The target is an intracellular sulfur oxidation DsrE/DsrF family protein.

Target sequence: MNQNNRPLVLKVILHAPTATALERARNNAANLRRGAPDADVRIVVNAQAVAAALDTAHGELDSITWVCPNTLARTKRENREPLQVLSGPAVLEIALMQQAGWTYIRA

Starting minibinder: GESDELSADAREAWRSERARAVIFDSLRAAHRAGDARKFGSWVQILIDVMGLEPDAVDRVLRRVLS

The two are predicted to dock like this:
């Protein structure tokens, strides 16, 4: 059996463009990490969810939450550690991650 | 407000030639492969990330798959 037949590690993008979607993404990420602890889970936020993530910290999940740099710049907000900043616009990074095998889930 | 930020993100997304190229190439590849699940996942990106309405999705798909 070659390497291509092994079970793949689950890689999930939970995308939140709104504050309500961020709340769902945080709950979904916590549940997913409990049920599949080997999964690689990222919360990706753009639009209004960027401000929501900055305004309301999450002690466990902020380190896997990635904010859109263009939204930061447009809204004149600075990132807050441990939130991660995407290396480019959220639309491009989501597309590249899906192309690389990440499962996209809109929260 | 909130709709203004969503519209701004969608407008910025459409200006990105690189993002469009990745998405359109991936739609074409999934279509050529007959991979309906992967094709649907890229259509979902058009809707949820690029913010396209159904008629705009139809226009994009006709253009991309022509």

Every structure and binding outcome here is a computed prediction, and none comes from measurement.

## Round 1: Ala13 and Ile45

Is phenylalanine in place of both Ala13 and Ile45 of the binder enhancing, neutral or detrimental for predicted affinity? Strongly detrimental. In helix 1, Phe13 reaches beyond the target's Val91 to Leu92 and Ala95. In helix 3, Phe45 trades the target's Gln98 and Tyr104 for Ile94 and Ala95. The binder shifts and helix 1 loses other contacts, suggesting too much bulk. The starting design remains the parent sequence, which changes only when a round improves on it.

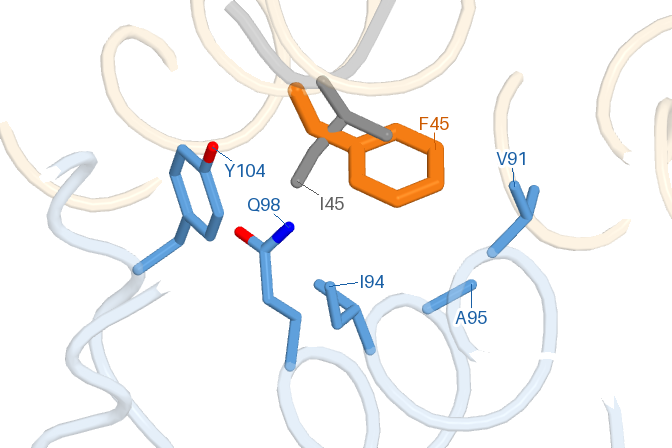
Phenylalanine (orange) in place of Ile45 (gray), with target residues in blue, including Ile94, Ala95, Gln98 and Tyr104. Here and below, any dashes link polar atoms that lie close in one sampled model; the discussion ignores those that don't recur across predictions.

## Round 2: Glu2 and Met50

Is predicted binding lower or higher with serine in place of Glu2 and phenylalanine in place of Met50? Much lower. The shorter Ser2, in the opening loop, lets go of the target's Gln48, while Phe50 in helix 3 meets the target's Ala95 instead of Val91. Binder Glu5 also loses its salt bridge to target Arg74. Either substitution could be responsible.

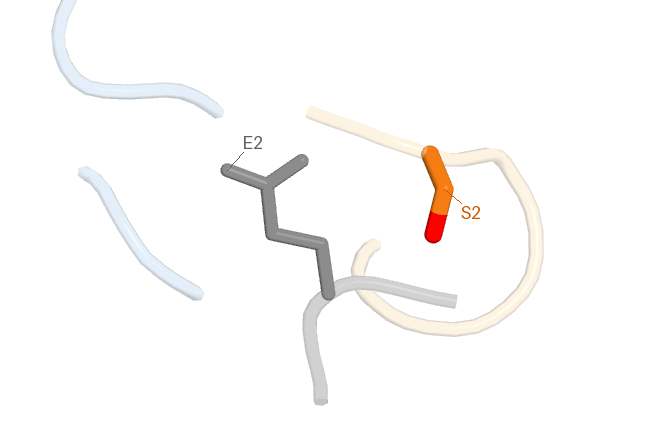
Serine in place of Glu2, with the old binder laid onto the new pose.

## Round 3: Ser41 and Met50

Would tyrosine in place of Ser41 and serine in place of Met50 strengthen the binder's grip? No, the predicted grip is far weaker, and no reliable complex emerges. In the parent's helix 3, Ser41 hydrogen-bonds to target Gln98 and Met50 rests against target Val91. Crowding the first site or making the second polar could explain this.

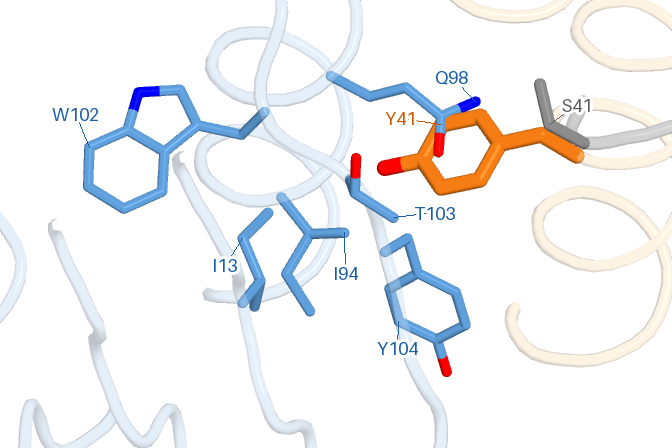
Tyrosine in place of Ser41, overlaid on the parent's pose near target Gln98, Trp102 and Tyr104.

## Round 4: Asp9 and Val49

Could you say whether glutamate in place of Asp9 and asparagine in place of Val49 are likely to hurt the interaction? No, they are predicted to help, and both enter the parent sequence. In helix 1, the longer Glu9 keeps the hydrogen bonds to the target's Asn46, Thr71 and Ala47 backbone, and adds packing to its salt bridge with Arg74. Asn49 keeps target Val91 but leaves Ile94 and Tyr104, which gain packing from binder Ile45 and a hydrogen bond from binder Asp48, respectively. Neither substitution can be credited alone.

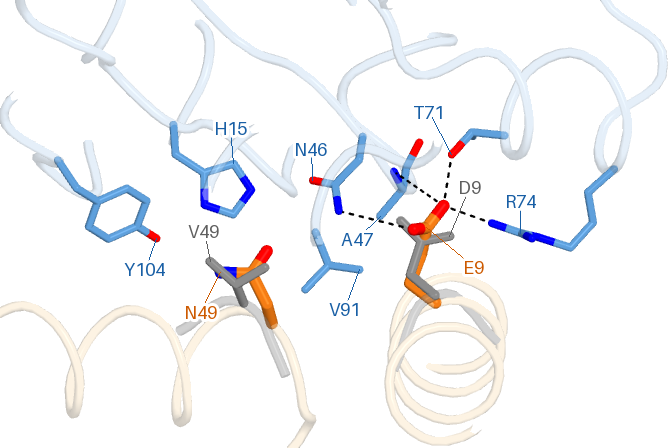
Glutamate in place of Asp9 and asparagine in place of Val49, with target Asn46, Arg74, Val91 and Tyr104.

## Round 5: Met50

How would you classify the effect of alanine in place of Met50 on predicted affinity? Strongly detrimental. The methionine only grazes target Val91, alanine makes no lasting contact, and binder Ala8 slips off target Arg74. These small changes hardly explain the drop, so perhaps methionine also supports the binder's fold.

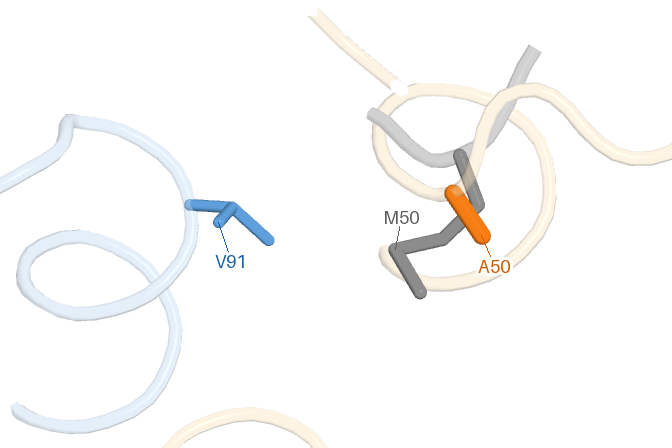
Alanine in place of Met50, with target Val91.

## Round 6: Glu12 and Trp42

Does modelled binding fall or rise with tyrosine in place of Glu12 and serine in place of Trp42? It falls sharply. Tyr12 in helix 1 keeps the hydrogen bond to the target's Asn70 and reaches Pro89, but lacks the charge for a salt bridge with Arg74. In helix 3, Ser42 offers a hydrogen bond to target Gln98 where tryptophan covers Ala95, Gln98 and Gln99. The new contacts apparently cannot repay the lost charge and surface.

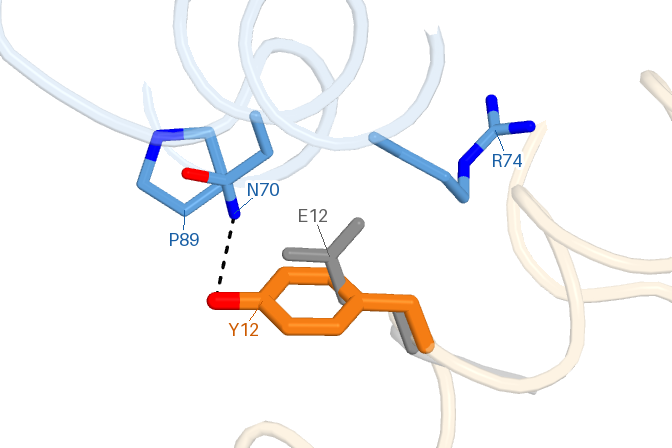
Tyrosine in place of Glu12, with target Asn70, Arg74 and Pro89.

## Round 7: Ala19 and Asn49

Would serine in place of Ala19 and aspartate in place of Asn49 tighten the hold? No, it is predicted to loosen greatly, with no dependable binding arrangement. Ala19 in helix 2 and Asn49 both touch target Val91 in the parent. Burying a hydroxyl or a charge against that nonpolar surface may be costly.

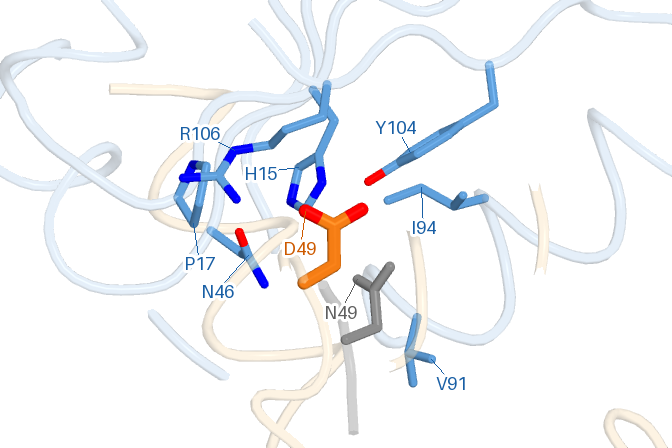
Aspartate in place of Asn49, overlaid on the parent's pose near target His15, Val91 and Tyr104.

## Round 8: Glu5

Do you expect leucine in place of Glu5 to hurt the interaction? No, it is predicted to help, and Leu5 joins the parent sequence. This helix 1 position keeps the target's Ala47 and Gln48, and exchanges a salt bridge with Arg74 for packing against Arg74 and Thr75. Arginine's hydrocarbon stem and threonine's methyl group plausibly suit a nonpolar neighbour. Elsewhere, binder Asn49 gains a hydrogen bond to target Tyr104.

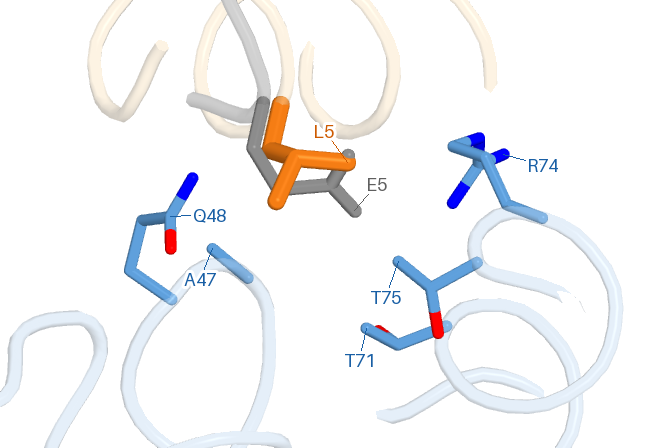
Leucine in place of Glu5, with target Ala47, Gln48, Arg74 and Thr75.

## Round 9: Asn49

Is serine in place of Asn49 enhancing, neutral or detrimental for computed affinity? Markedly detrimental. Serine still touches the target's Val91 but loses the hydrogen bond to Tyr104. It may be too small to fill the space between them.

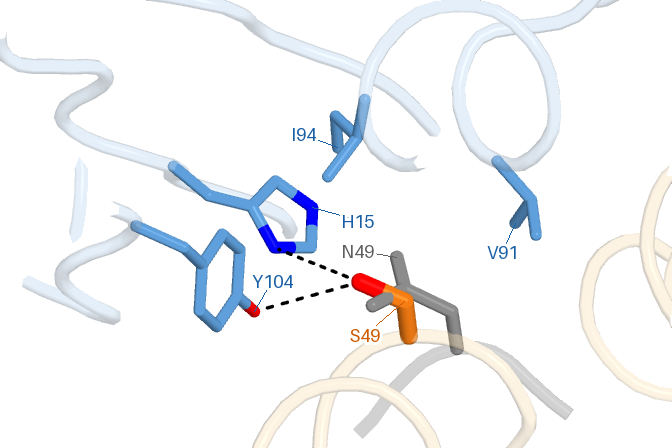
Serine in place of Asn49, with target Val91, Ile94 and Tyr104.

## Round 10: Gly1 and Trp42

Is expected binding lower or higher with serine in place of Gly1 and phenylalanine in place of Trp42? Lower. At the chain's tip, Ser1 preserves the backbone hydrogen bond to target Gln48. Phe42 covers the target's Ala95 and Gln98 but misses Gln99. The smaller ring is a plausible cause, though the pairing leaves that open.

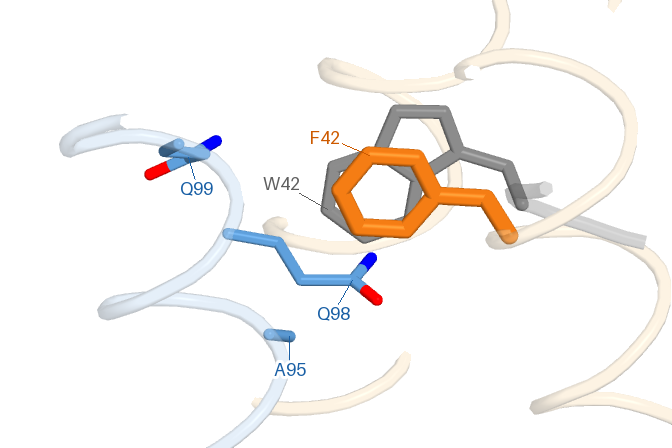
Phenylalanine in place of Trp42, with target Ala95, Gln98 and Gln99.

## Round 11: Arg18

Would leucine in place of Arg18 strengthen the grip? No, the modelled grip weakens greatly. Either side chain lies against target Leu92 from helix 2, so the local contacts do not explain the result. Farther away, binder Gly1 and Leu5 both lose target Gln48.

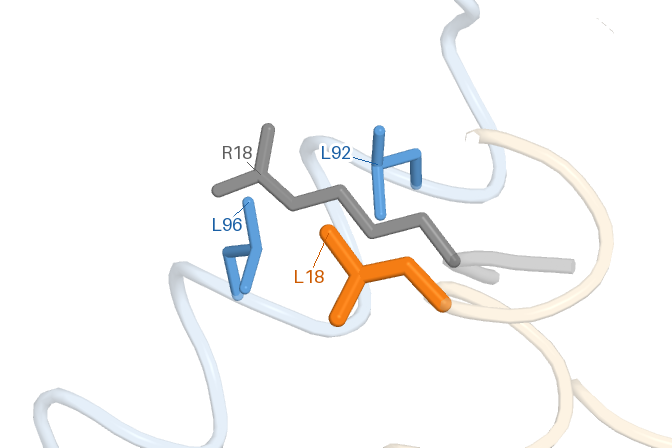
Leucine in place of Arg18, with target Leu92 and Leu96.

## Round 12: Leu6 and Ala19

Can you tell whether proline in place of Leu6 and glutamate in place of Ala19 are likely to hurt? Yes, the predicted harm is large, and the binder's placement becomes uncertain. Proline may disrupt helix 1 where Leu6 meets the target's Pro17 and Ala47, while glutamate would bring a charge to Ala19's site against target Leu92.

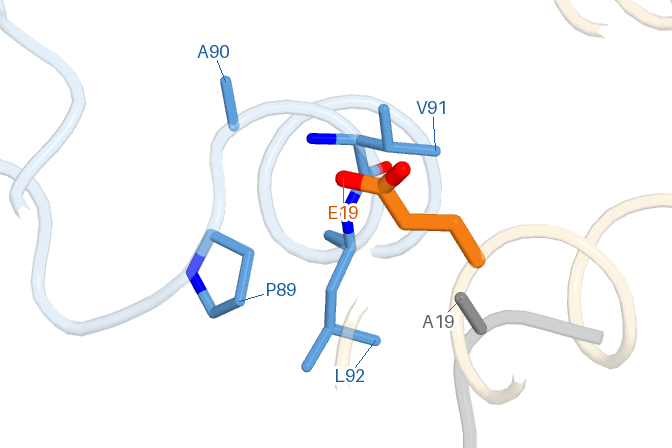
Glutamate in place of Ala19, overlaid on the parent's pose near target Val91 and Leu92.

## Round 13: Ser41

How would you class asparagine in place of Ser41 for predicted affinity? Severely detrimental, with no trustworthy complex to inspect. Serine hydrogen-bonds to target Gln98, as asparagine could in principle. Together with the earlier tyrosine variant, this hints that room here is limited.

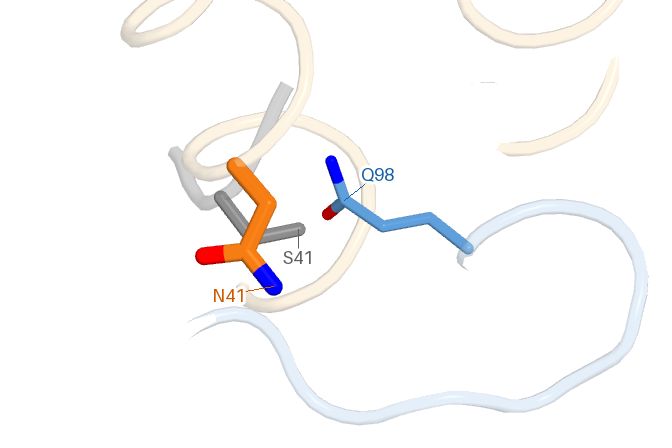
Asparagine in place of Ser41, with target Gln98.

## Round 14: Arg18 and Trp42

Is computed binding lower or higher with tryptophan in place of Arg18 and glutamine in place of Trp42? Far lower, and the binder cannot be placed reliably. The pair alters the contact with target Leu92 and removes the ring covering target Ala95, Gln98 and Gln99. Each replacement of Trp42 fares poorly, though always alongside another substitution.

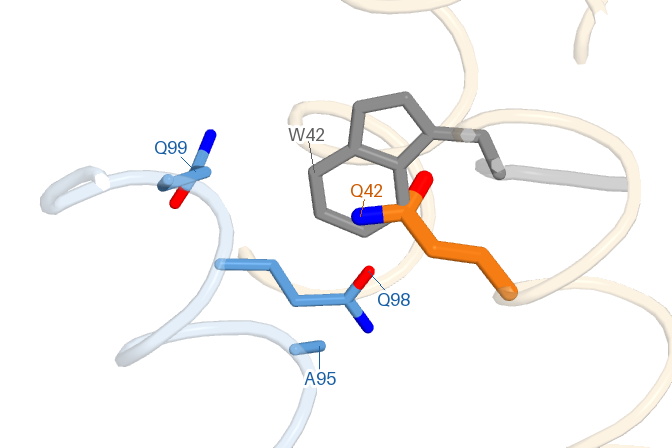
Glutamine in place of Trp42, with target Ala95, Gln98 and Gln99.

## Round 15: Glu12 and Ile23

Would glutamine in place of Glu12 and lysine in place of Ile23 firm up the grip? No, the prediction is much weaker binding, without a convincing docked structure. Glutamine removes the charge that pairs with target Arg74, and lysine adds one where helix 2 meets target Ala95. Either might be damaging.

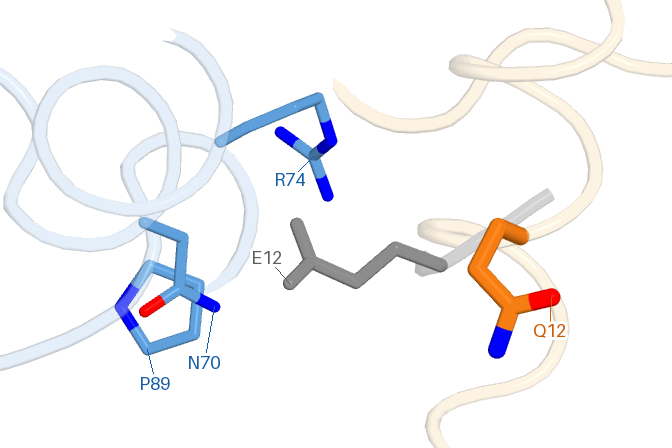
Glutamine in place of Glu12, overlaid on the parent's pose near target Asn70, Arg74 and Pro89.

## Round 16: Ala8 and Ala19

Is leucine in place of both Ala8 and Ala19 likely to hurt the interaction? No, predicted binding stays about the same, and neither is kept. Leu8 in helix 1 makes fuller contact with target Arg74, and Leu19 adds target Val91 to Leu92. However, binder Glu12 loses target Asn70 and binder Ile23 loses target Ala95, so gains and losses may cancel.

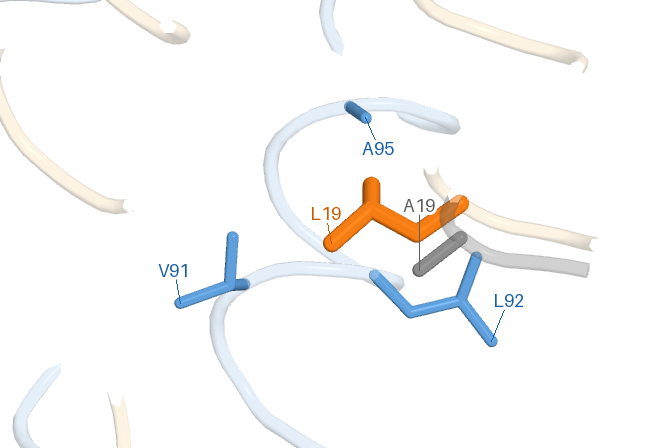
Leucine in place of Ala19, with target Val91, Leu92 and Ala95.

## Round 17: Ser16 and Asn49

Are asparagine in place of Ser16 and valine in place of Asn49 enhancing, neutral or detrimental for modelled affinity? Enhancing, and both pass into the parent sequence. In the loop after helix 1, Asn16 reaches target Val91, whereas serine has no consistent contact. The restored Val49 keeps target Val91 and packs against Tyr104 instead of hydrogen-bonding to it. Binder Ala19 and Met50 also settle against that target valine, so enclosing it may be the pair's shared benefit.

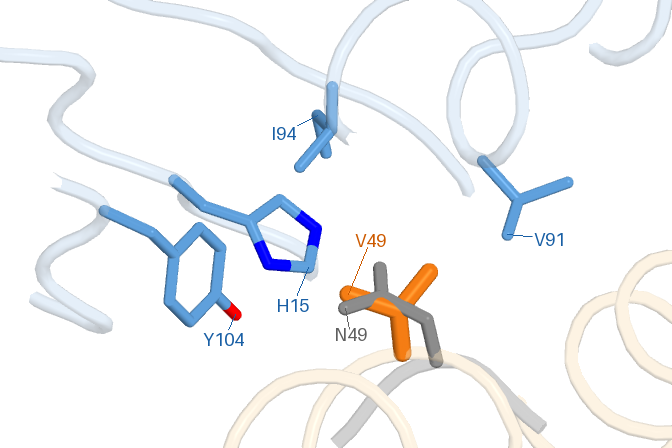
Valine in place of Asn49, with target Val91, Ile94 and Tyr104.

## Round 18: Glu9

Is predicted binding lower or higher with valine in place of Glu9? Neither; it is essentially the same, so Glu9 stays. Valine gives up the hydrogen bonds and the salt bridge to target Arg74, and simply rests against target Asn46 and Ala47. Perhaps those polar bonds do little more than repay the cost of taking glutamate out of water.

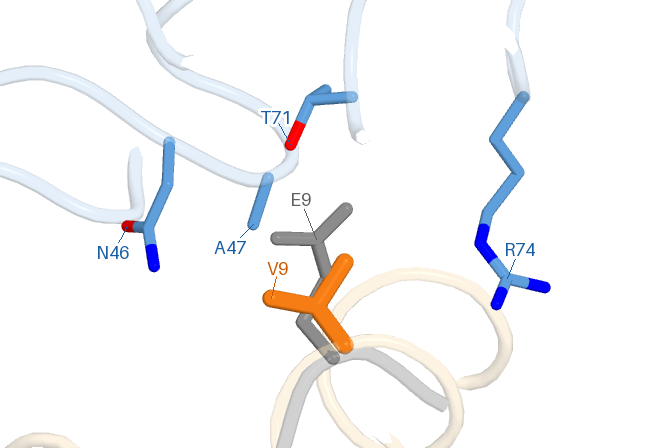
Valine in place of Glu9, with target Asn46, Ala47, Thr71 and Arg74.

## Round 19: Leu6

Would isoleucine in place of Leu6 strengthen the grip? No, predicted binding stays roughly level, and Leu6 remains. Isoleucine touches the target's Gln48 instead of Pro17, Thr18 and Ala47, suggesting that this site accepts more than one packing arrangement.

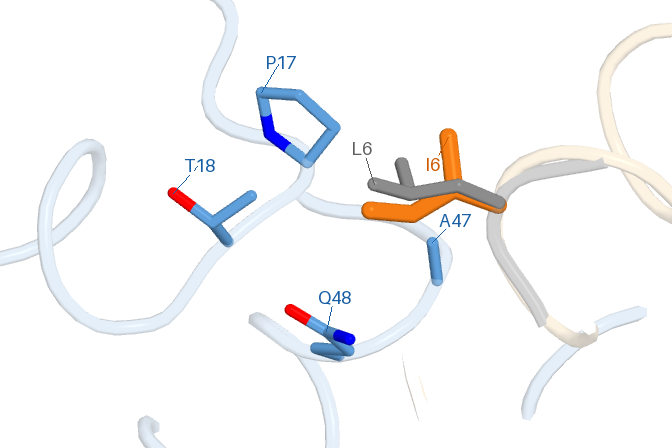
Isoleucine in place of Leu6, with target Pro17, Thr18, Ala47 and Gln48.

## What the predictions favor

The best design comes from round 17 and is predicted to bind far better than the start. It carries leucine in place of Glu5, glutamate in place of Asp9 and asparagine in place of Ser16, with Val49 restored.

Final sequence: GESDLLSAEAREAWRNERARAVIFDSLRAAHRAGDARKFGSWVQILIDVMGLEPDAVDRVLRRVLS

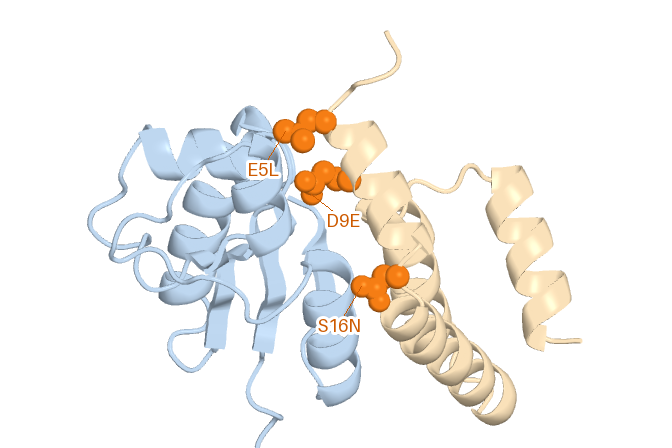
The final complex, with the target pale blue, the binder pale orange and side chains that differ from the start as orange spheres.

Along binder helix 1, the predictions favor leucine at position 5 against the target's Arg74 and Thr75, the only gain traced to a single substitution. Position 6 accepts leucine or isoleucine, and position 9 glutamate or valine. Paired substitutions suggest keeping a negative charge at position 12, facing target Arg74.

Around the target's Val91, Leu92, Ala95 and Tyr104, they favor mostly nonpolar cover from binder Ala13, Ala19, Ile23, Ile45, Val49 and Met50, joined by Asn16 and Arg18. Beside target Gln98, they favor a small serine at binder position 41 and probably a broad tryptophan at 42.

They argue against shrinking binder position 49 to serine or 50 to alanine, enlarging Ser41, or exchanging Arg18 for leucine. Less certainly, because these substitutions come in pairs, they discourage new charges against the nonpolar patch, proline in helix 1, and phenylalanine at positions 13, 45 and 50.